# Substitutions in a nanobody against a Bradyrhizobium DUF6894 protein

The target was a DUF6894 domain-containing protein from Bradyrhizobium.

Target sequence: MPLYHFDIHHDGGVVIDDDGIDVVDVGAAETLALETLGQAILDDARNRRTGLTKIEVRDDEGRVVASACATVSLERLLLSED

Starting nanobody, numbered sequentially rather than by an antibody scheme: EVQLVESGGGLVQPGGSLRLSCAASGRMDIVVIKAWYRQAPGKGRELVAGIYASGSTLYADSVKGRFTISRDNAKNTLYLQMNSLRPEDTAVYYCAAKVLLYDEDDPDKRYYQRYWGQGTLVTVSS

Predicted starting complex, target first:
Amino acid sequence: MPLYHFDIHHDGGVVIDDDGIDVVDVGAAETLALETLGQAILDDARNRRTGLTKIEVRDDEGRVVASACATVSLERLLLSED
Amino acid sequence: EVQLVESGGGLVQPGGSLRLSCAASGRMDIVVIKAWYRQAPGKGRELVAGIYASGSTLYADSVKGRFTISRDNAKNTLYLQMNSLRPEDTAVYYCAAKVLLYDEDDPDKRYYQRYWGQGTLVTVSS
């Protein structure tokens, strides 16, 4: 089972995935990248952390083979009209 | 501070079944994957089955169709149903979790952490 690494990038730095995760193929790695991204941005939102988050998928040779990204933004609106 | 405790191992005849359980305690901020690994005597530890936060699963080829990973989020428990057991399945089975944690000194900094249980022995023999 191939090994892929899922590095997480956000304004404050990078989270390197040294151990990696075994998955059946690159398609499964892409799906896991999207799932990891979803969990990370849910946590970002819960902590009111905004900005761009990107997951980079690396293969065993260190090559980036896929990436997934999302942005969390919050706009405070102080108006109502009646 | 996370603890994983396996149970359900034992001696079983070829063709038999066992159900392993892994109870988790402690705080896990973001769980990436929970998994079962096994280590046979004289061999390295190998992945058996995993379940992602979404519920999607993966299996080693050697166990596909015979083993089923599942979870109970309310009980914070991971399961492995092992059917049609073979002598080659004899191993110590380990529960593992890969999580994303915050640095205590810098709450904006995160890192991966992997936790392991103590293992439960499964012996498949006549």

All structures and binding effects described here were computed predictions, not measurements.

## Step 1: P107->D

Compared with the starting design, the binder carrying P107->D showed no change in predicted affinity. In CDR3, the proline backbone had hydrogen-bonded to target R49. Aspartate only grazed that arginine, forming no salt bridge despite its opposite charge.

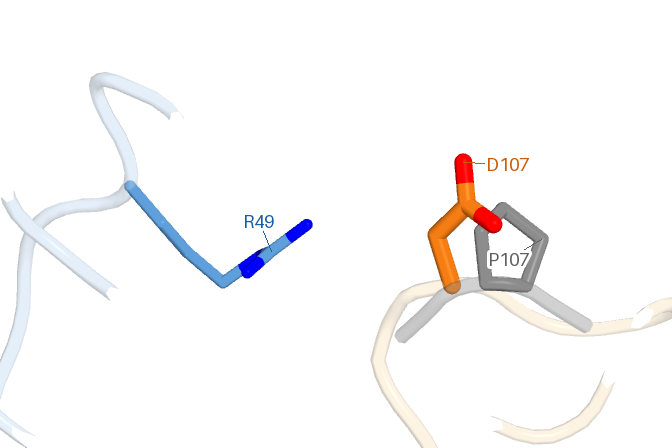
P107->D beside target R49, with the old side chain gray, the new one orange and the target residue blue. Only one of the repeated predictions is pictured each time, with dashes for its possible hydrogen bonds; the text counts only contacts that most of the models share.

## Step 2: R110->Y

Predicted binding after R110->Y was about the same. This CDR3 arginine had formed salt bridges with target D43 and D44 while lying near the positive target R49. Tyrosine rested against target V15 instead, and binder D108 lost its bridge to target R49. Nonpolar contact and reduced repulsion may have offset the lost bridges.

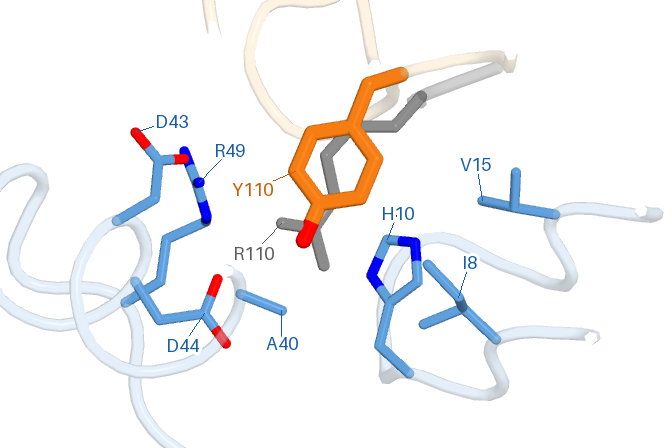
R110->Y among target residues including V15, D43, D44 and R49.

## Step 3: Y111->M

Relative to the running best, Y111->M was expected to bind about equally well. Both side chains at this CDR3 position only brushed target V15, suggesting that the ring contributed little.

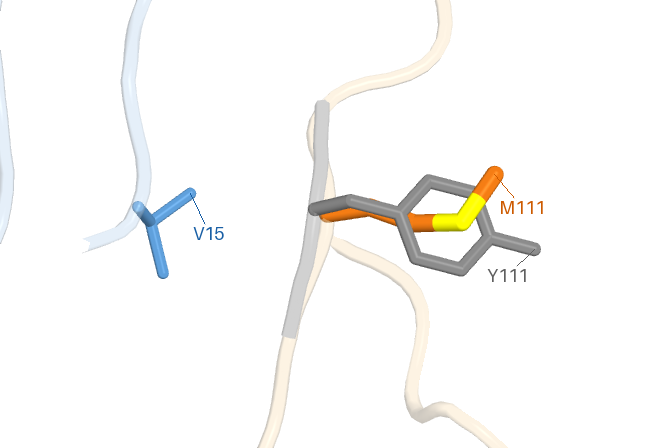
Y111->M beside target V15.

## Step 4: Y59->M

Against the running best, the binder carrying Y59->M showed essentially unchanged computed affinity. This CDR2 position traded a marginal contact with target M1 for one with target V24. Binder I30 also lost its packing against target Q39, without evident cost.

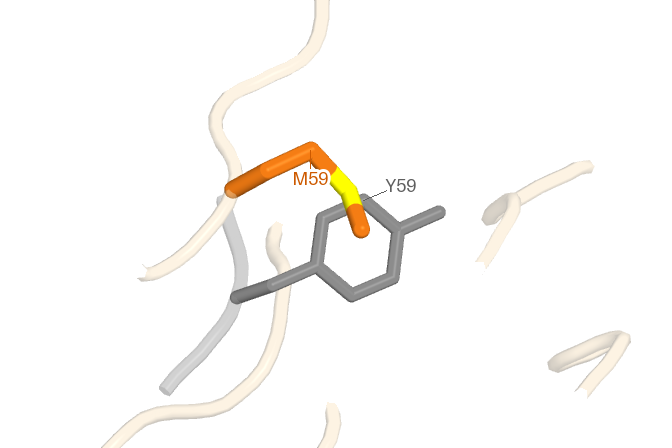
Y59->M, with no target residue close enough to draw.

## Step 5: L58->I

Modelled binding after L58->I stayed level. In CDR2, leucine had lain against target M1, and isoleucine additionally reached target D22, V23 and V24. Broader contact along this loop was apparently not enough to help.

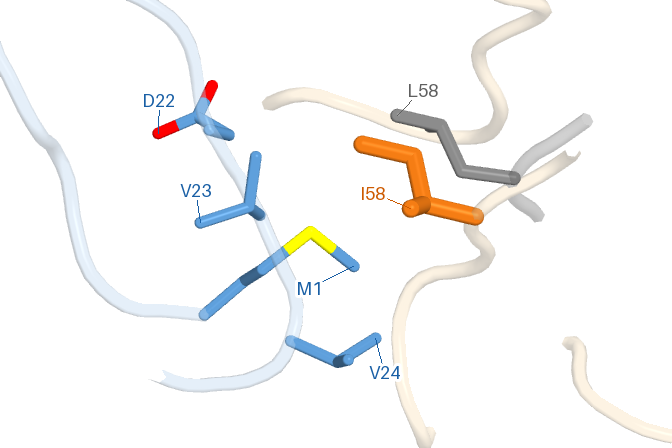
L58->I with target M1, D22, V23 and V24.

## Step 6: Y59->V

Relative to the running best, Y59->V probably bound the same, by prediction. Like methionine, valine exchanged a faint contact with target M1 for one with target V24, consistent with a peripheral position. Binder K98 lost its hydrogen bond to the target G20 backbone.

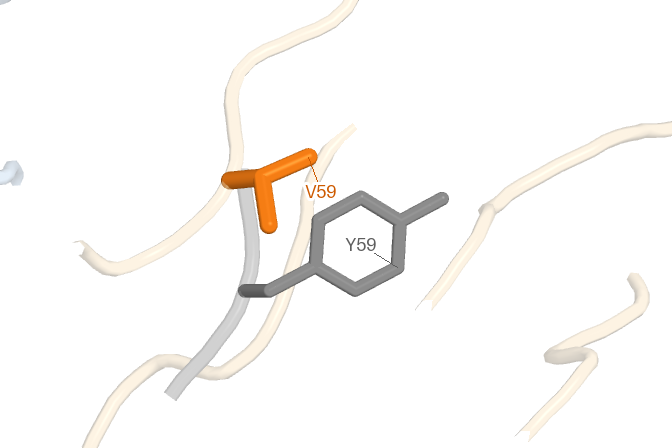
Y59->V, with no target residue within drawing range.

## Step 7: L100->F

Compared with the running best, the binder carrying L100->F showed a loss of predicted affinity. This CDR3 leucine had packed against target I8, while phenylalanine touched both I8 and A40 of the target. The contacts did not explain the loss, though the larger, rigid ring may have fitted poorly between strand and helix.

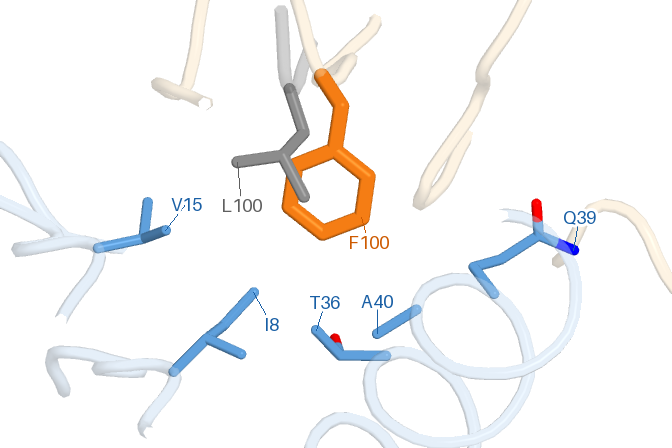
L100->F among target I8, V15, T36, Q39 and A40.

## Step 8: P107->T

Computed binding after P107->T was about the same. The backbone hydrogen bond to target R49 gave way to a glancing contact, as with aspartate, suggesting that the bond was dispensable. Elsewhere, binder Y52 gained contact with target T31.

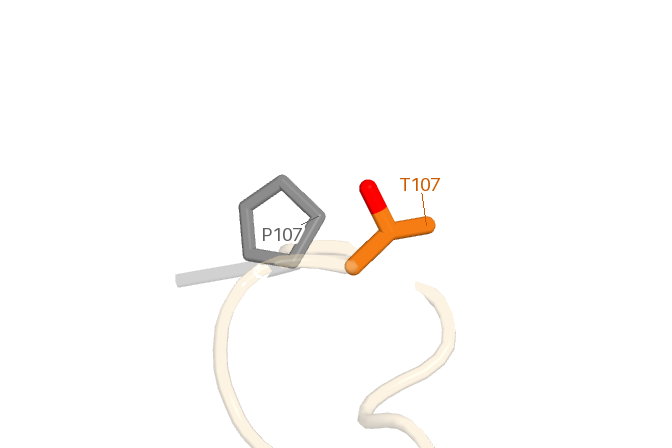
P107->T, with no target residue near enough to show.

## Step 9: L58->Q

Relative to the running best, L58->Q was predicted to bind better and was carried forward. Leucine had contacted target M1, whereas glutamine hydrogen-bonded to the backbone of target D22 and V24 and packed against the latter. Its amide can donate and accept hydrogen bonds, which probably suited this loop better than a hydrocarbon did. Binder V32 also gained packing against target L32, and framework Y37 a hydrogen bond to target D22.

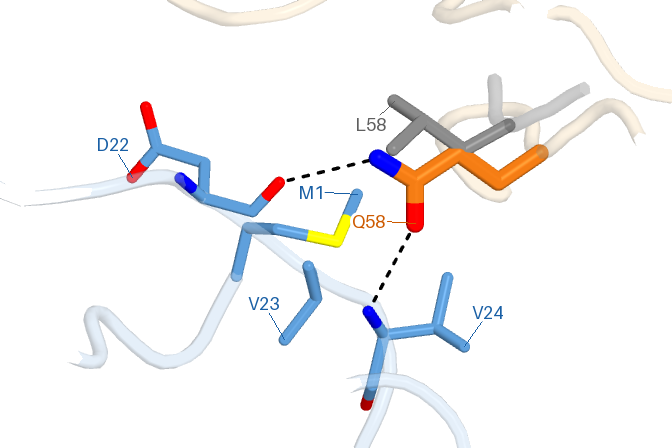
L58->Q with target M1, D22, V23 and V24.

## Step 10: Y52->F

Against the running best, now containing Q58, the binder carrying Y52->F showed no change in modelled affinity. The CDR2 ring stayed against target L32 and E35 and added target T31. Packing on this helix apparently did not need the hydroxyl.

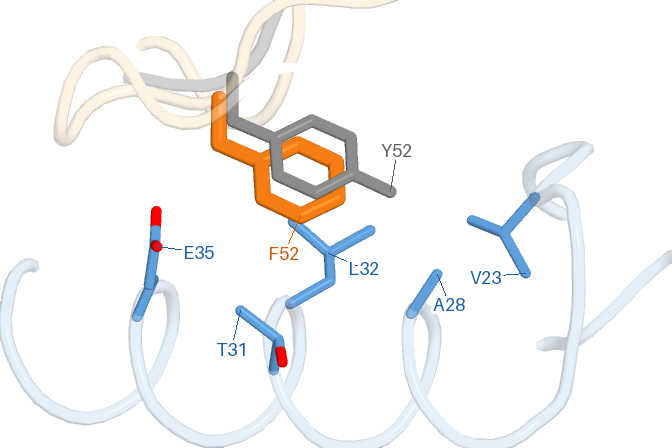
Y52->F near target residues including T31, L32 and E35.

## Step 11: K98->R

Predicted binding after K98->R was essentially unchanged. In CDR3, arginine kept the salt bridge to target D17 and packing against target I21, but lost lysine's bridge to target D19 and hydrogen bond to the target G20 backbone. Contacts elsewhere were both gained and lost, perhaps balancing out.

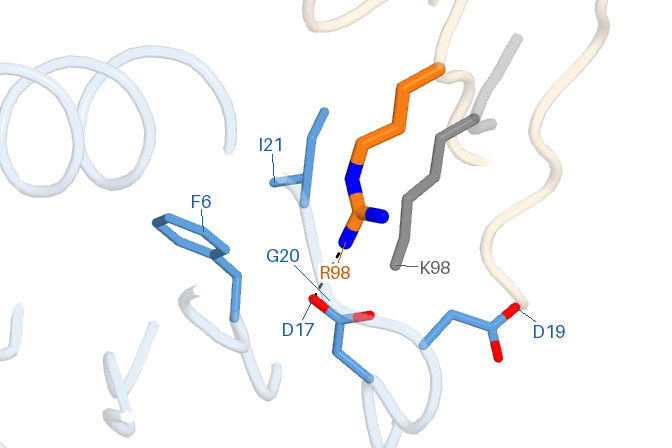
K98->R among target F6, D17, D19, G20 and I21.

## Step 12: P107->L

Relative to the running best, P107->L was expected to bind the same. Proline by now only skimmed target R49, as did leucine. Among other shifts, binder Y102 lost its hydrogen bond and packing with target R49, with no net penalty.

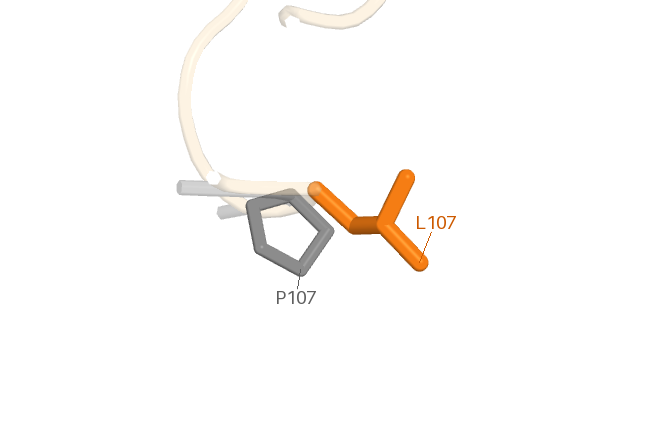
P107->L, with no target residue close enough to appear.

## Step 13: L100->D

Compared with the running best, the binder carrying L100->D showed a large loss of predicted affinity. Aspartate scarcely reached target I8, against which leucine had packed. The likely costs were lost hydrophobic contact and a poorly solvated charge in nonpolar surroundings. Binder R110 also lost its salt bridge to target D43 and hydrogen bond to the target A40 backbone.

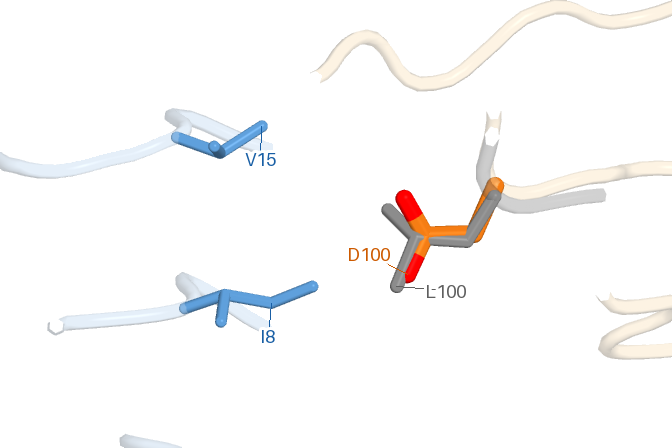
L100->D beside target I8 and V15.

## Step 14: Y102->T

Computed binding after Y102->T was stronger, and the substitution joined Q58 in the running best. The CDR3 tyrosine had packed against and hydrogen-bonded to target D43 and R49, while threonine merely grazed target D43. These losses did not explain the gain, although the bulky ring may have been costly to accommodate among charged residues.

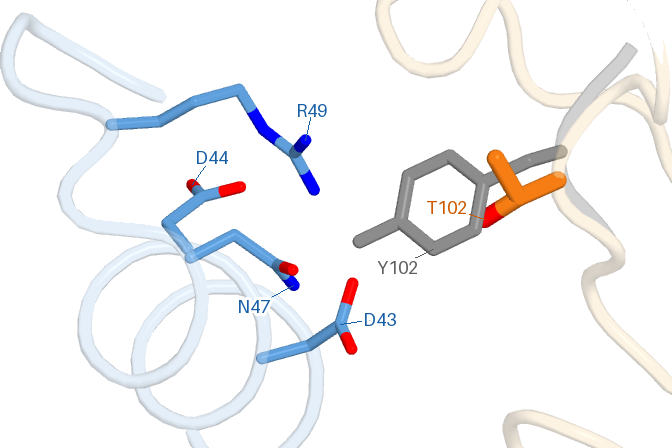
Y102->T with target D43, D44, N47 and R49.

## Step 15: Q58->I

Relative to the running best, Q58->I was predicted to bind worse. Isoleucine lay against target M1 and V24 but could not replace glutamine's hydrogen bonds to the target D22 and V24 backbone, supporting their importance. Binder Y52 also lost a hydrogen bond to the target A28 backbone and contact with target T31.

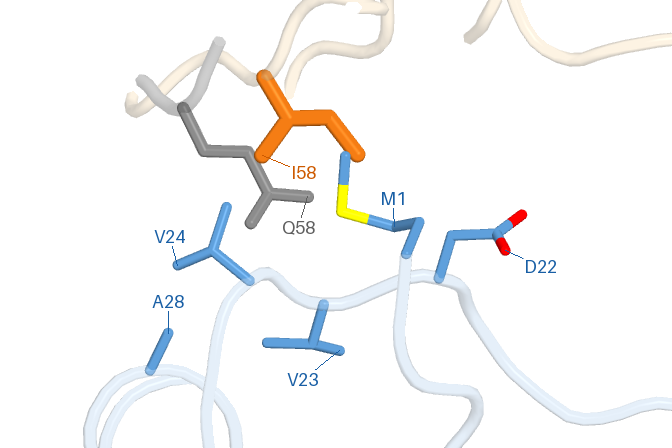
Q58->I with target M1, D22, V23, V24 and A28.

## Step 16: A53->L

Against the running best, the binder carrying A53->L showed a loss of modelled affinity. This CDR2 alanine had lightly touched target E35 and Q39, and leucine packed against the latter. The added contact left the result unexplained, though room beside the helix may have been limited.

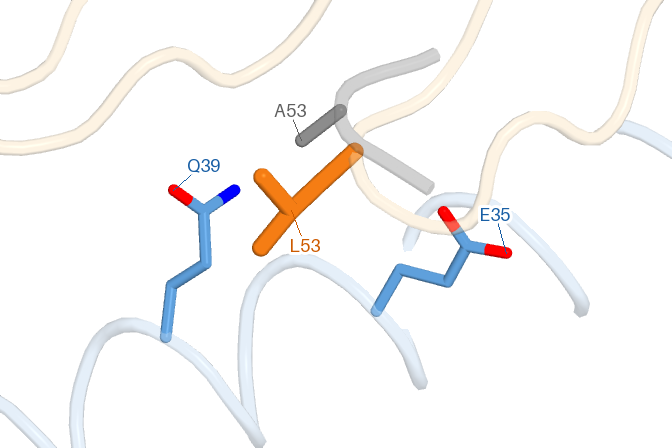
A53->L beside target E35 and Q39.

## Step 17: S54->L

Predicted binding after S54->L was stronger, and the substitution was kept. In CDR2, leucine gave up serine's side-chain hydrogen bond to target E35, retained the backbone one, and packed against target E35 and Q39. Binder A53 gained packing against target E35, while binder G55 and S56 gained hydrogen bonds to it. This closer fit to the helix plausibly outweighed losses elsewhere, including hydrogen bonds from binder V31 and Y52.

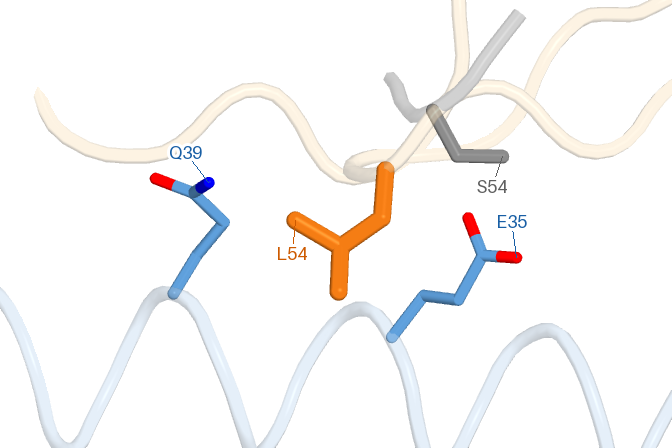
S54->L beside target E35 and Q39.

## Step 18: T102->S

Relative to the running best, T102->S was expected to bind about the same, so threonine stayed. Both small polar residues made only slight contact with target D43, suggesting that threonine's methyl group mattered little.

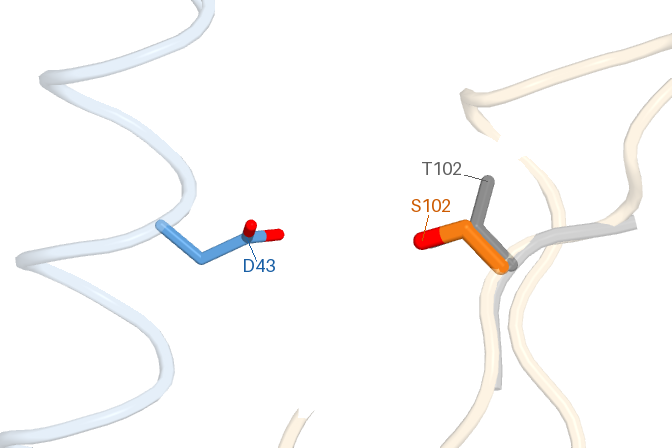
T102->S beside target D43.

## Step 19: S56->R

Compared with the running best, the binder carrying S56->R showed a loss of computed affinity. This CDR2 serine had hydrogen-bonded to target E35 through both backbone and side chain. Arginine lost both bonds and lay against target A28, forming no salt bridge with the glutamate. Binder Y52, A53 and L54 each lost a helix contact, suggesting that the long side chain unsettled the loop.

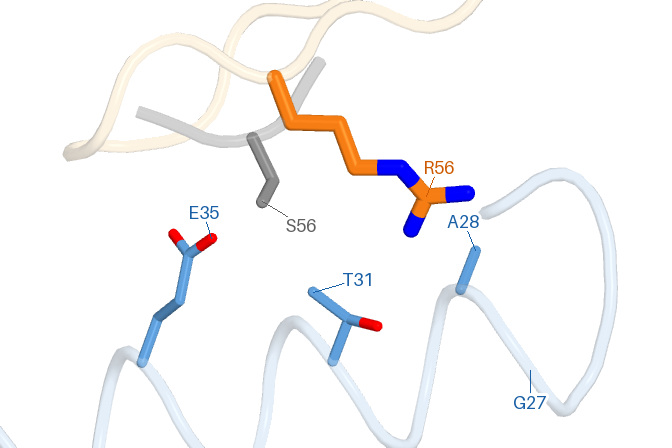
S56->R with target G27, A28, T31 and E35.

## The design with S54->L, L58->Q and Y102->T

The overall best design carried these three substitutions. It was predicted to bind far better than the start, and its interface was modelled with confidence.

Final sequence: EVQLVESGGGLVQPGGSLRLSCAASGRMDIVVIKAWYRQAPGKGRELVAGIYALGSTQYADSVKGRFTISRDNAKNTLYLQMNSLRPEDTAVYYCAAKVLLTDEDDPDKRYYQRYWGQGTLVTVSS

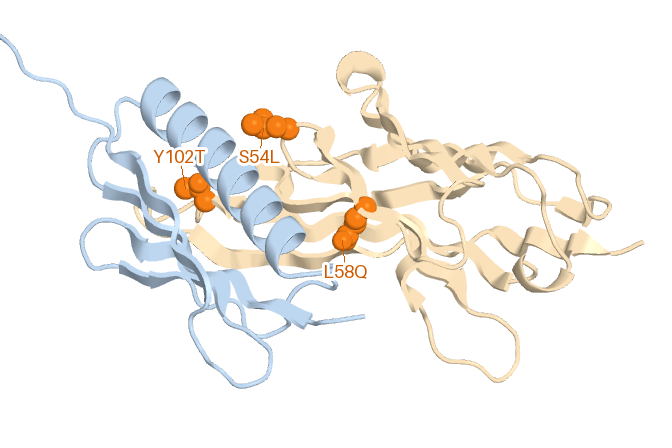
The final complex, with the target pale blue, the binder pale orange and the side chains changed by S54->L, L58->Q and Y102->T as orange spheres.

## What the predictions favored

In the binder's CDR2, the predictions favored glutamine at 58, bonding to the target backbone at D22 and V24, over leucine or isoleucine. Around target E35, they favored leucine at binder position 54, flanked by small residues: alanine at 53 and a hydrogen-bonding serine at 56. Tyrosine and phenylalanine served equally at 52.

In CDR3, they favored leucine at 100 against target I8 and a small polar residue at 102. Either lysine or arginine at 98 paired with target D17. Binder positions 59, 107, 110 and 111 tolerated the substitutions tried. Binder I30, V32, I33, Y37, L47, Y112 and R114 also formed part of the modelled interface but were never varied.

The predictions argued most strongly against aspartate at binder position 100, and also against phenylalanine there, leucine at 53 and arginine at 56. Extra contact from a larger side chain did not reliably mean stronger predicted binding.